# Substitutions in a minibinder against a Streptomyces DUF3558 protein

The target was a DUF3558 domain-containing protein from an unclassified Streptomyces.

Target sequence: MLGGAVVVLGMGAGGWYLYAGDDGYRMDGAVCQEPGLPAVTRTVGDLRLDDGPEERPDSGTGQHTCTYSALTGTGDAVKDVSVVVRIRIRQEGAAQDSGGLMAPPESRRVPVDGVGEKAYTVSAFGNGYQGLVVLDRNAAVTVEVTGRTVQGSLDLSTARPAMIDDARGLLAALEG

Starting minibinder sequence: SEIEEEDDKLMPELLIEHRKANVKMSKAIFEGDEENYEKFKAIKESSAKKLKEVFEKREKRRQ

Backbone model:
């Protein structure tokens, strides 16, 4: 696979040649956008970027973590939603499931088609936690959405399609 | 009332505390840090309990 017009500009000569010979994602440093996660935002409320990119250097990989939140409503109707996005790019080799979802272990993983080479969701705490893991080529993307009201956990099962849409957009941006 | 105004300030603060604990629990899971996982789980549970107490006290006053 070669560098087309999409790859050419903004990377410099070294990135140009590396990408042209390898069909992988690259971390370009423009992660943790604000506004970000447009589909999740439409579902849960206007997300603010609270923290990130938080880098975690790793041999042969790069990882960035973004933390967003939306605090909406007043009085008894106040609710809070938190979104954590992790993006890990390996310089060589296929992405690995790095774990890191808060939810209980593997028995609750539900496979998802149509995003990346492998993907799954995890739900916990009465749907108040929704996790998505996407593995595609050398990239691993995780999205974790957690929500709560004053009375208890917020049912976030309707956020799963939005999480998938936004993960798709994140992968597209990484090709960039 | 002054009590309702204090509750209206406290509830968002407790939700934020609960959120921060959740984020730190997620980090602890990702890093395999059992000690911090249990620490922030306890903070998450304490803030949830306080939220429930504030809500129930508020409902009782409205009856």
């Amino acid at each position: 696979m070669l560098g087309g017009a999409v790859v050419v500009l903004g990377m410099g000569a070294g990135g140009w040649y590396l990408y042209a010979g390898d069909d992988g994602y690259r971390m370009d440093g423009a992660v943790c956008q604000e506004p970000g996660l447009p589909a999740v935002t439409r579902t849960v409320g206007d997300l603010r970027l609270d923290d990130g990119p938080e880098e975690r250097p790793d041999s042969g990989t790069g990882q960035h973590t973004c933390t967003y939140s939306a605090l909406t409503g007043t009085g008894d109707a106040v609710k809070d939603v938190s979104v954590v996005v992790r993006i890990r790019i390996r310089q060589e080799g296929a992405a690995q499931d790095s774990g890191g979802l808060m939810a209980p272990p593997e028995s609750r993983r539900v496979p998802v088609d149509g995003v990346g080479e492998k993907a799954y969701t995890v739900s916990a705490f009465g749907n108040g936690y929704q996790g998505l893991v996407v593995l595609d080529r050398n990239a691993a993307v995780t999205v974790e959405v957690t929500g709560r009201t004053v009375q208890g956990s917020l049912d976030l099962s309707t956020a799963r399609p939005a999480m998938i849409d936004d993960a798709r957009g994140l992968l597209a941006a990484l090709e960039g | 009332s002054e009590i309702e105004e204090e509750d209206d300030k406290l509830m968002p603060e407790l939700l934020i505390e609960h959120r921060k604990a959740n984020v730190k629990m997620s980090k602890a899971i990702f890093e395999g840090d059992e000690e911090n996982y249990e620490k922030f789980k306890a903070i998450k549970e304490s803030s949830a309990k306080k939220l429930k107490e504030v809500f129930e006290k508020r409902e009782k006053r409205r009856q």

All structures were computed, and every gain or loss of binding was a prediction rather than a measurement.

## The target's G100–M102 loop and nearby strands

Design 1, I29A, scored far below the reference (the best design so far, on which each new one was built, and here the starting sequence). I29, in binder helix 1, had packed against target loop residues G100 and M102. With alanine, no reliable binding position was found, suggesting that this version of the binder depended on the larger hydrophobic side chain.

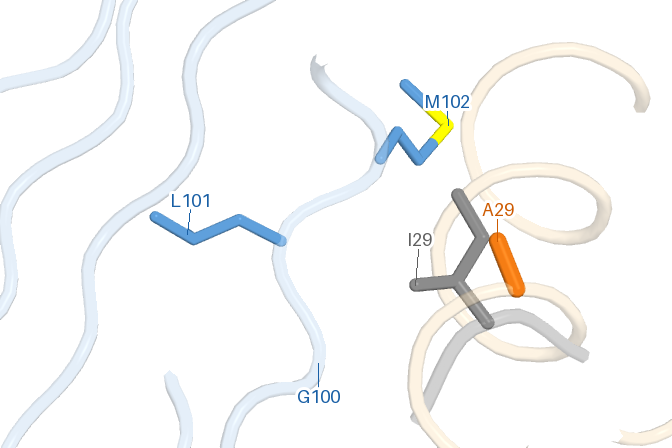
I29A laid onto the earlier pose near target G100, L101 and M102, with the old side chain gray, the new one orange and target residues blue. The close-ups each come from a single predicted structure, whose polar contacts are dashed; the text goes by what most predictions agree on, which may be fewer bonds.

S26R+A48G, design 2, was predicted to bind far more weakly, and its placement was uncertain. S26 in helix 1 had hydrogen-bonded to target R86 and E144 and rested against M102, while A48 in helix 2 only grazed target R148. Arginine may have been too large for the serine's site, and glycine can destabilize a helix, but the two effects were not separated.

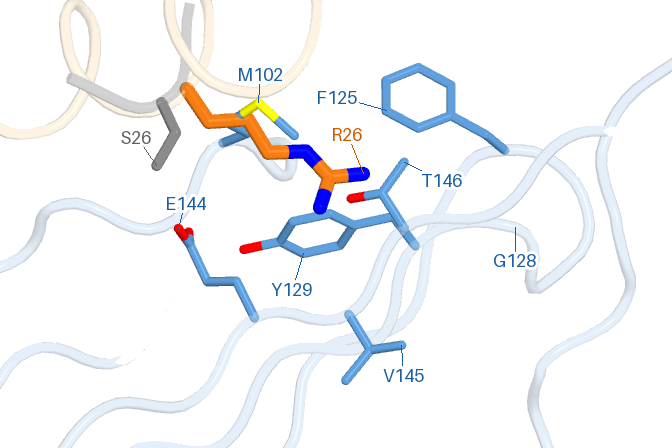
S26R laid onto the earlier pose near target M102, F125, E144 and T146.

Design 3 combined I16F+K44A and scored far below the reference. I16 in helix 1 had lain against target L71, whereas K44 in helix 2 had no stable target contact. The variant could not be docked with confidence. Crowding by the phenyl ring was one possible cause, although an indirect role for the lysine could not be excluded.

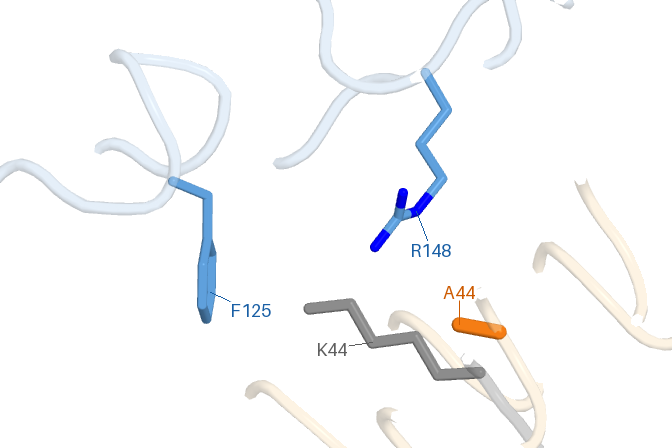
K44A with target F125 and R148.

With F30Y+A48E, design 4 scored above the reference and replaced it. Binder F30 had packed against target Q63, R86 and G100; tyrosine kept the packing on the first two and added a hydrogen bond to Q63. Binder E48 lay against target R148, which alanine had hardly reached. A hydroxyl beside a polar residue and an acid beside a basic one were both plausible gains, but neither was tested alone.

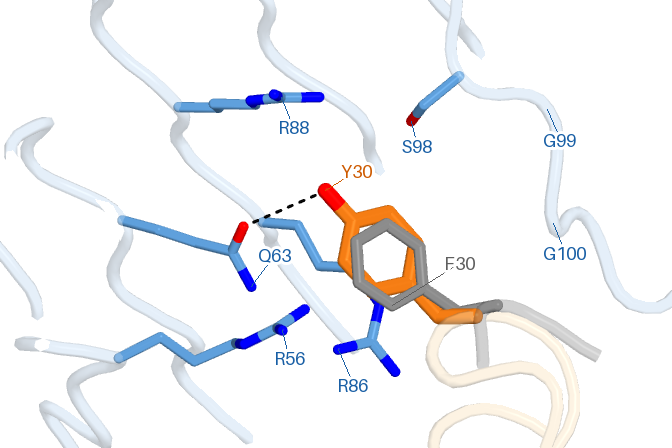
F30Y with target Q63, R86, R88 and G100.

## Contacts around target D76, D80 and R148

L15I, design 5, was predicted to bind more weakly. In helix 1, leucine had touched target V78, K79, R148 and T149, while isoleucine touched V78, D80 and V150. Binder E31 gained a contact with target R56, but binder L51 left target R148 and V150, and binder S26 lost a backbone hydrogen bond to target R86. Branching closer to the backbone apparently altered the fit well beyond this site.

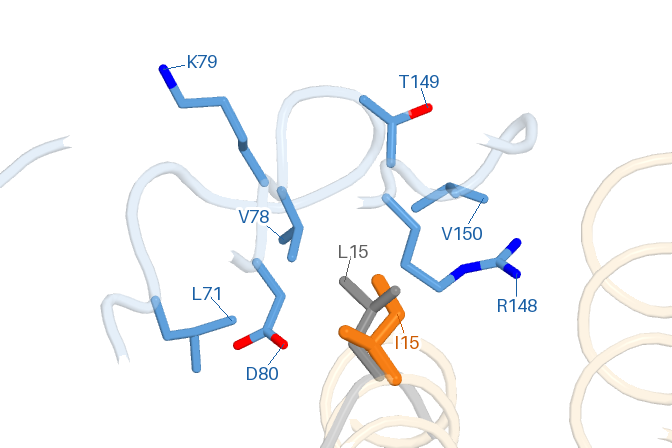
L15I with target V78, K79, D80, R148, T149 and V150.

Design 6, R19K, fell far below the reference and yielded no dependable complex. R19 in helix 1 had formed salt bridges with target D50 and D80, hydrogen-bonded to S69 and packed against S82. Lysine preserved the positive charge, so the result suggested a need for arginine's broad guanidinium group, which can engage several partners at once.

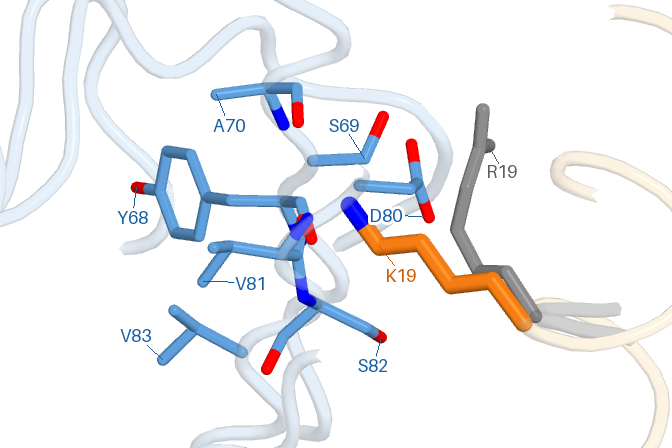
R19K laid onto the earlier pose near target S69, D80 and S82.

D8N, design 7, was predicted to bind more tightly and became the reference. Both aspartate and asparagine, early in helix 1, only brushed target G75, so the contacts did not explain the gain. Removing a negative charge from an acidic stretch of the binder may have helped.

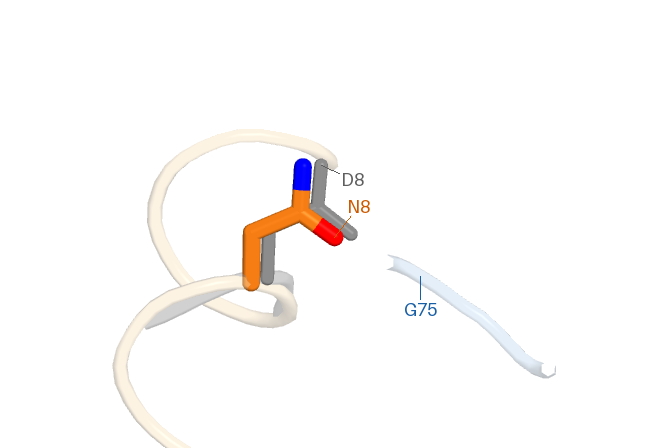
D8N with target G75.

Design 8, Y30F+R58K, scored far below this reference. Without the hydroxyl, binder residue 30 lost its hydrogen bond to target Q63, although the ring still packed against Q63 and R86 and exchanged G100 for R88 and S98. In helix 2, R58 had formed a salt bridge with target D76, which lysine scarcely reached. Either lost polar interaction could have contributed.

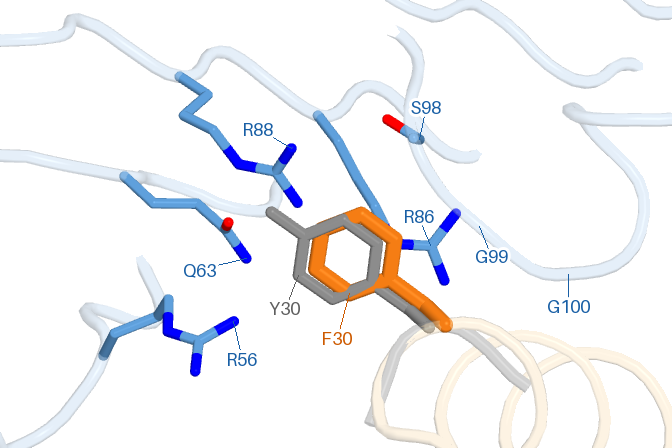
Y30F with target Q63, R86, R88, S98 and G100.

Far weaker binding was predicted for design 9, R19F+L51I, which had no trustworthy binding position. Phenylalanine could supply neither R19's salt bridges to target D50 and D80 nor its hydrogen bond to S69. Given design 6, this loss was a likely cause, though replacing L51, which had packed from helix 2 against target R148 and V150, may also have mattered.

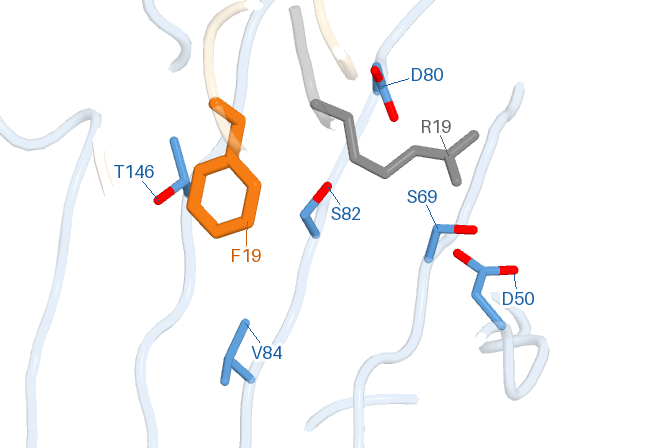
R19F with target D50, S69, D80 and S82.

L51V+R58V put design 10 far below the reference. The shorter V51 kept target V150 but lost R148, and the uncharged V58 gave up the salt bridge to target D76. Binder S26 also lost a hydrogen bond to target R86, and binder L15 left target K79. New packing by binder N8, M11 and S26 evidently did not compensate.

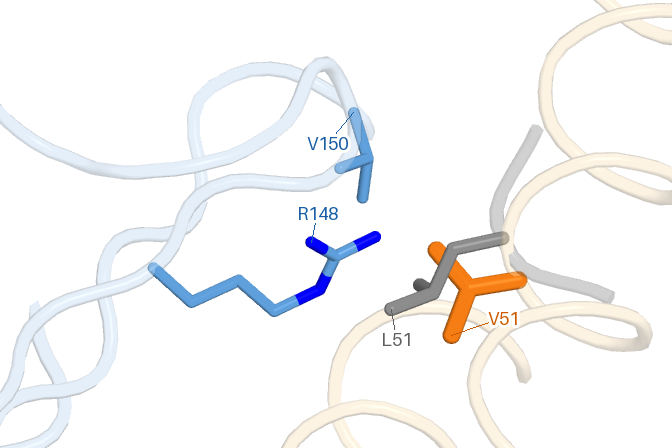
L51V with target R148 and V150.

## Hydrophobic packing and binder position 19

Design 11, P12I+I29A, scored above the reference and took its place. In helix 1, P12 had only skimmed target L71 and V78, whereas isoleucine packed against V78. A29 retained just marginal contact with target G100, L101 and M102, but neighboring binder Y30 gained a backbone-to-backbone hydrogen bond with G100. Binder L15 gained target V150 while leaving V78 and K79, binder N22 gained target T146, and binder M11 left target G75.

Alanine may have let the helix approach the loop more closely, and removing proline may have regularized the helix. Because I29A alone had scored far below the starting sequence, its effect appeared to depend on P12I, on the substitutions kept earlier, or on both.

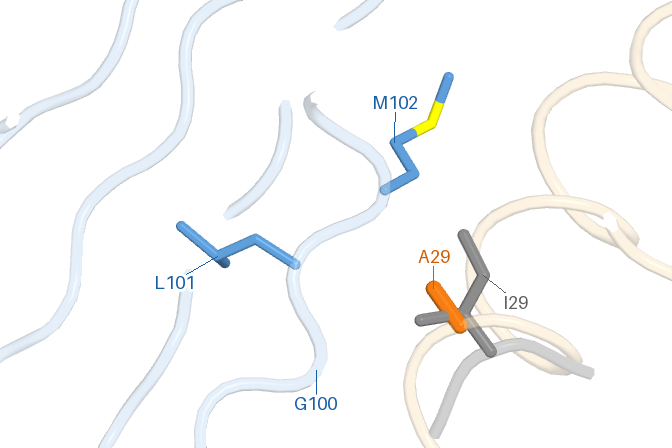
I29A with target G100, L101 and M102.

R19F+E31D, design 12, was predicted to bind far more weakly than the new reference. The binder adopted a different pose, with F19 against target S82, V84, E144 and T146 and without the arginine's bonds to D50, D80 and S69. Binder E31 had made slight contact with target R56, and aspartate made no lasting one. As in design 9, losing R19 was the likelier cause.

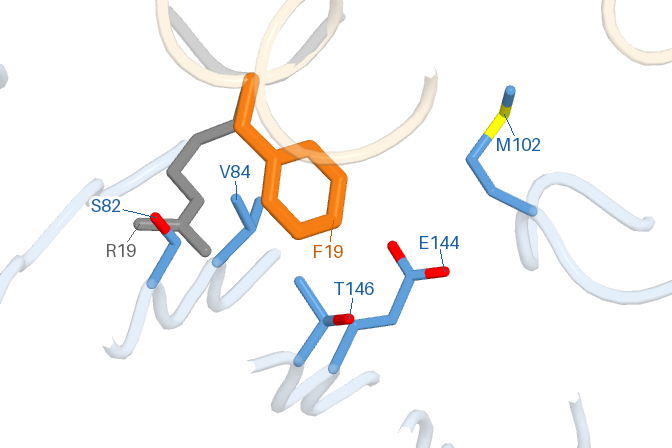
R19F, with the old binder laid onto the new pose, near target S82, V84, E144 and T146.

Design 13, L15Q+Y37K, scored far below the reference, with no convincing pose. Binder L15 had packed against target D80, R148, T149 and V150. Y37, in helix 2, had both packed against target M102 and hydrogen-bonded to its backbone. The substitutions put polar side chains at two separate packing sites, and either could have been responsible.

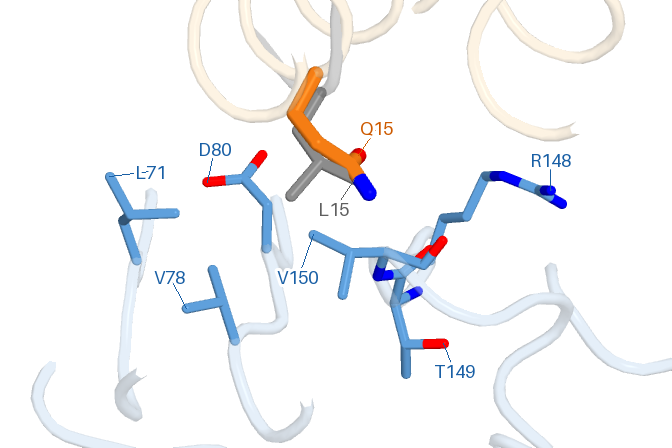
L15Q laid onto the earlier pose near target D80, R148, T149 and V150.

For design 14, L15Q+A29V, predicted binding was also far weaker and the placement unreliable. Glutamine again replaced the leucine nestled against target R148–V150, while valine added bulk where A29 lightly met target G100–M102. The substitution shared with design 13 pointed to position 15, although L15Q was never tested alone.

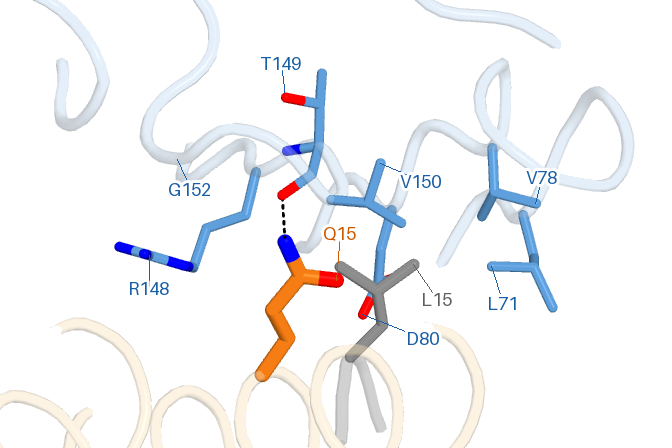
L15Q with target V78, D80, R148, T149 and V150.

L51Y+E59A left design 15 far below the reference, without a credible complex. Binder L51 had rested on target R148, where tyrosine may have fitted poorly. Binder E59, also in helix 2, had sat near the like-charged target D76. Any benefit from removing that repulsion was not evident in this combination.

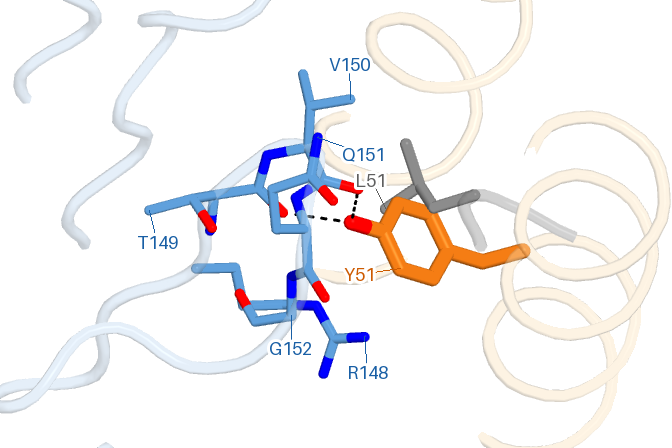
L51Y with target R148, T149, V150 and Q151.

## The target's strand surface and the R148 region

Design 16, V23W+Y30Q, scored below the reference. In helix 1, V23 had touched target T67; tryptophan extended this to D50, S69 and S82 and hydrogen-bonded to S82. Binder L15 also regained target V78. Q30 hydrogen-bonded to target Q63 and R86, but lacked tyrosine's packing on Q63, its contacts with R88 and the backbone bond to G100. Losing the ring may have outweighed the added contacts, or tryptophan may itself have strained the fit.

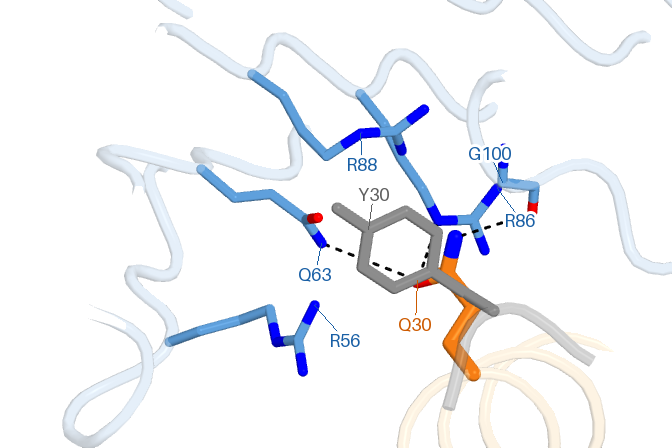
Y30Q with target Q63, R86, R88 and G100.

The single substitution E48F, design 17, was predicted to bind far more weakly. Phenylalanine packed against target R148 as glutamate had, but offered no complementary charge. Binder L15 lost target V150, binder N22 lost target M102 and T146, and binder E31 came near the like-charged target E54. The ring apparently disturbed how helix 1 was seated.

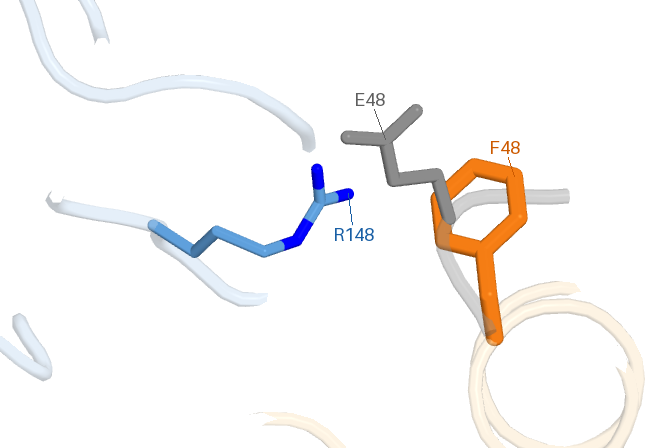
E48F with target R148.

K44H, design 18, scored below the reference. Binder K44 by now packed against target F125, and the shorter histidine held no consistent target contact. Binder E48 gained a salt bridge with target R148, but binder L15, N22 and Y30 lost contacts with target D80, T146 and Q63, respectively. Lysine's long aliphatic stem probably helped support this arrangement.

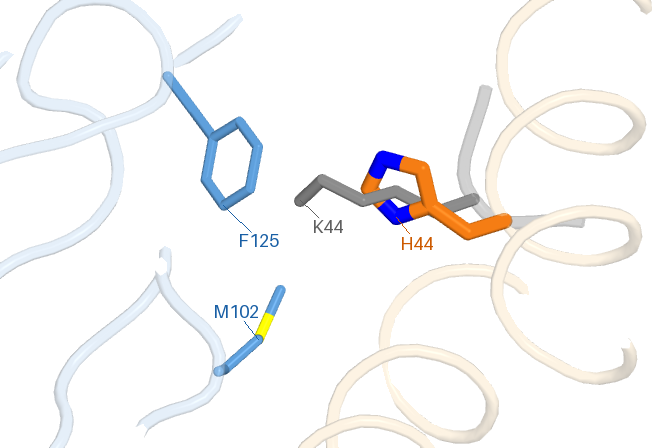
K44H with target M102 and F125.

Weaker binding was predicted for design 19, H18F+E31A. In helix 1, F18 packed against target R148 much as histidine had, and residue 31 remained on the fringe of target R56. The pose shifted, however. Binder K27 gained bonds to target D51 and T67, and binder E48 a salt bridge to target R148, while binder N22 and M25 both left target M102 and N22 also left T146. That lost packing may have been the cost, though it could not be assigned to either substitution.

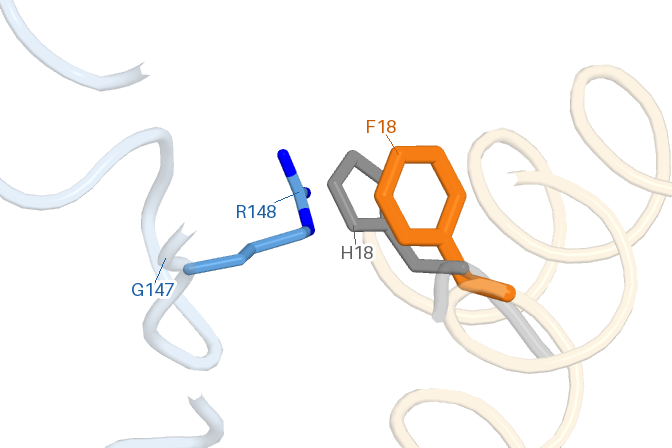
H18F with target G147 and R148.

## The complex and the target's preferences

Design 11 was the best overall. It carried D8N+P12I+I29A+F30Y+A48E, scored far above the starting sequence and had a confidently predicted interface.

Its sequence was: SEIEEEDNKLMIELLIEHRKANVKMSKAAYEGDEENYEKFKAIKESSEKKLKEVFEKREKRRQ

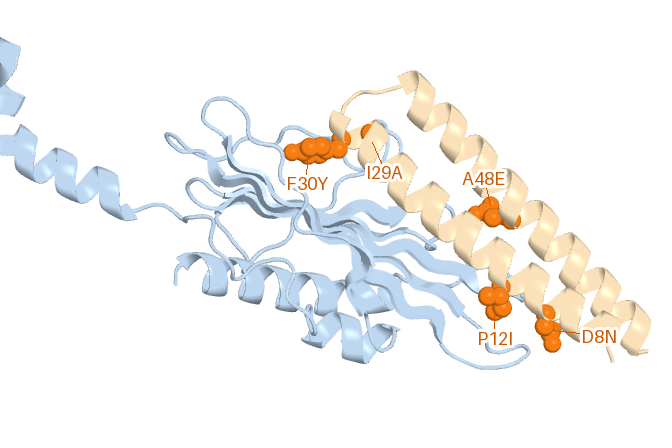
The whole final complex, with the target pale blue, the binder pale orange and the side chains that differ from the start as orange spheres.

The predictions favored a helix 1 anchored on the target's strands by specific polar groups: arginine at binder position 19 for target D50, D80 and S69, serine at 26 for target R86 and E144, and tyrosine at 30 for target Q63, R86 and R88. They preferred leucine at binder position 15 against target R148–V150 and asparagine over aspartate at 8. Isoleucine at 12, on target V78, was favored together with alanine at 29, although that alanine had scored poorly alone in the starting sequence.

On helix 2, the preferred design placed glutamate at 48 and leucine at 51 against target R148, lysine at 44 against target F125, and arginines at 58 and 62 beside target D76. Binder Y37 joined N22 and M25 of helix 1 around target M102. Support for positions 26, 37, 51 and 58 came only from paired substitutions, and 22, 25 and 62 were never varied.

The predictions argued against replacing R19, even with lysine, against isoleucine or glutamine at binder position 15, and against phenylalanine at 48 or histidine at 44. New contacts did not ensure a higher score, and even conservative substitutions were disfavored when they disturbed the existing packing and hydrogen bonds along helix 1.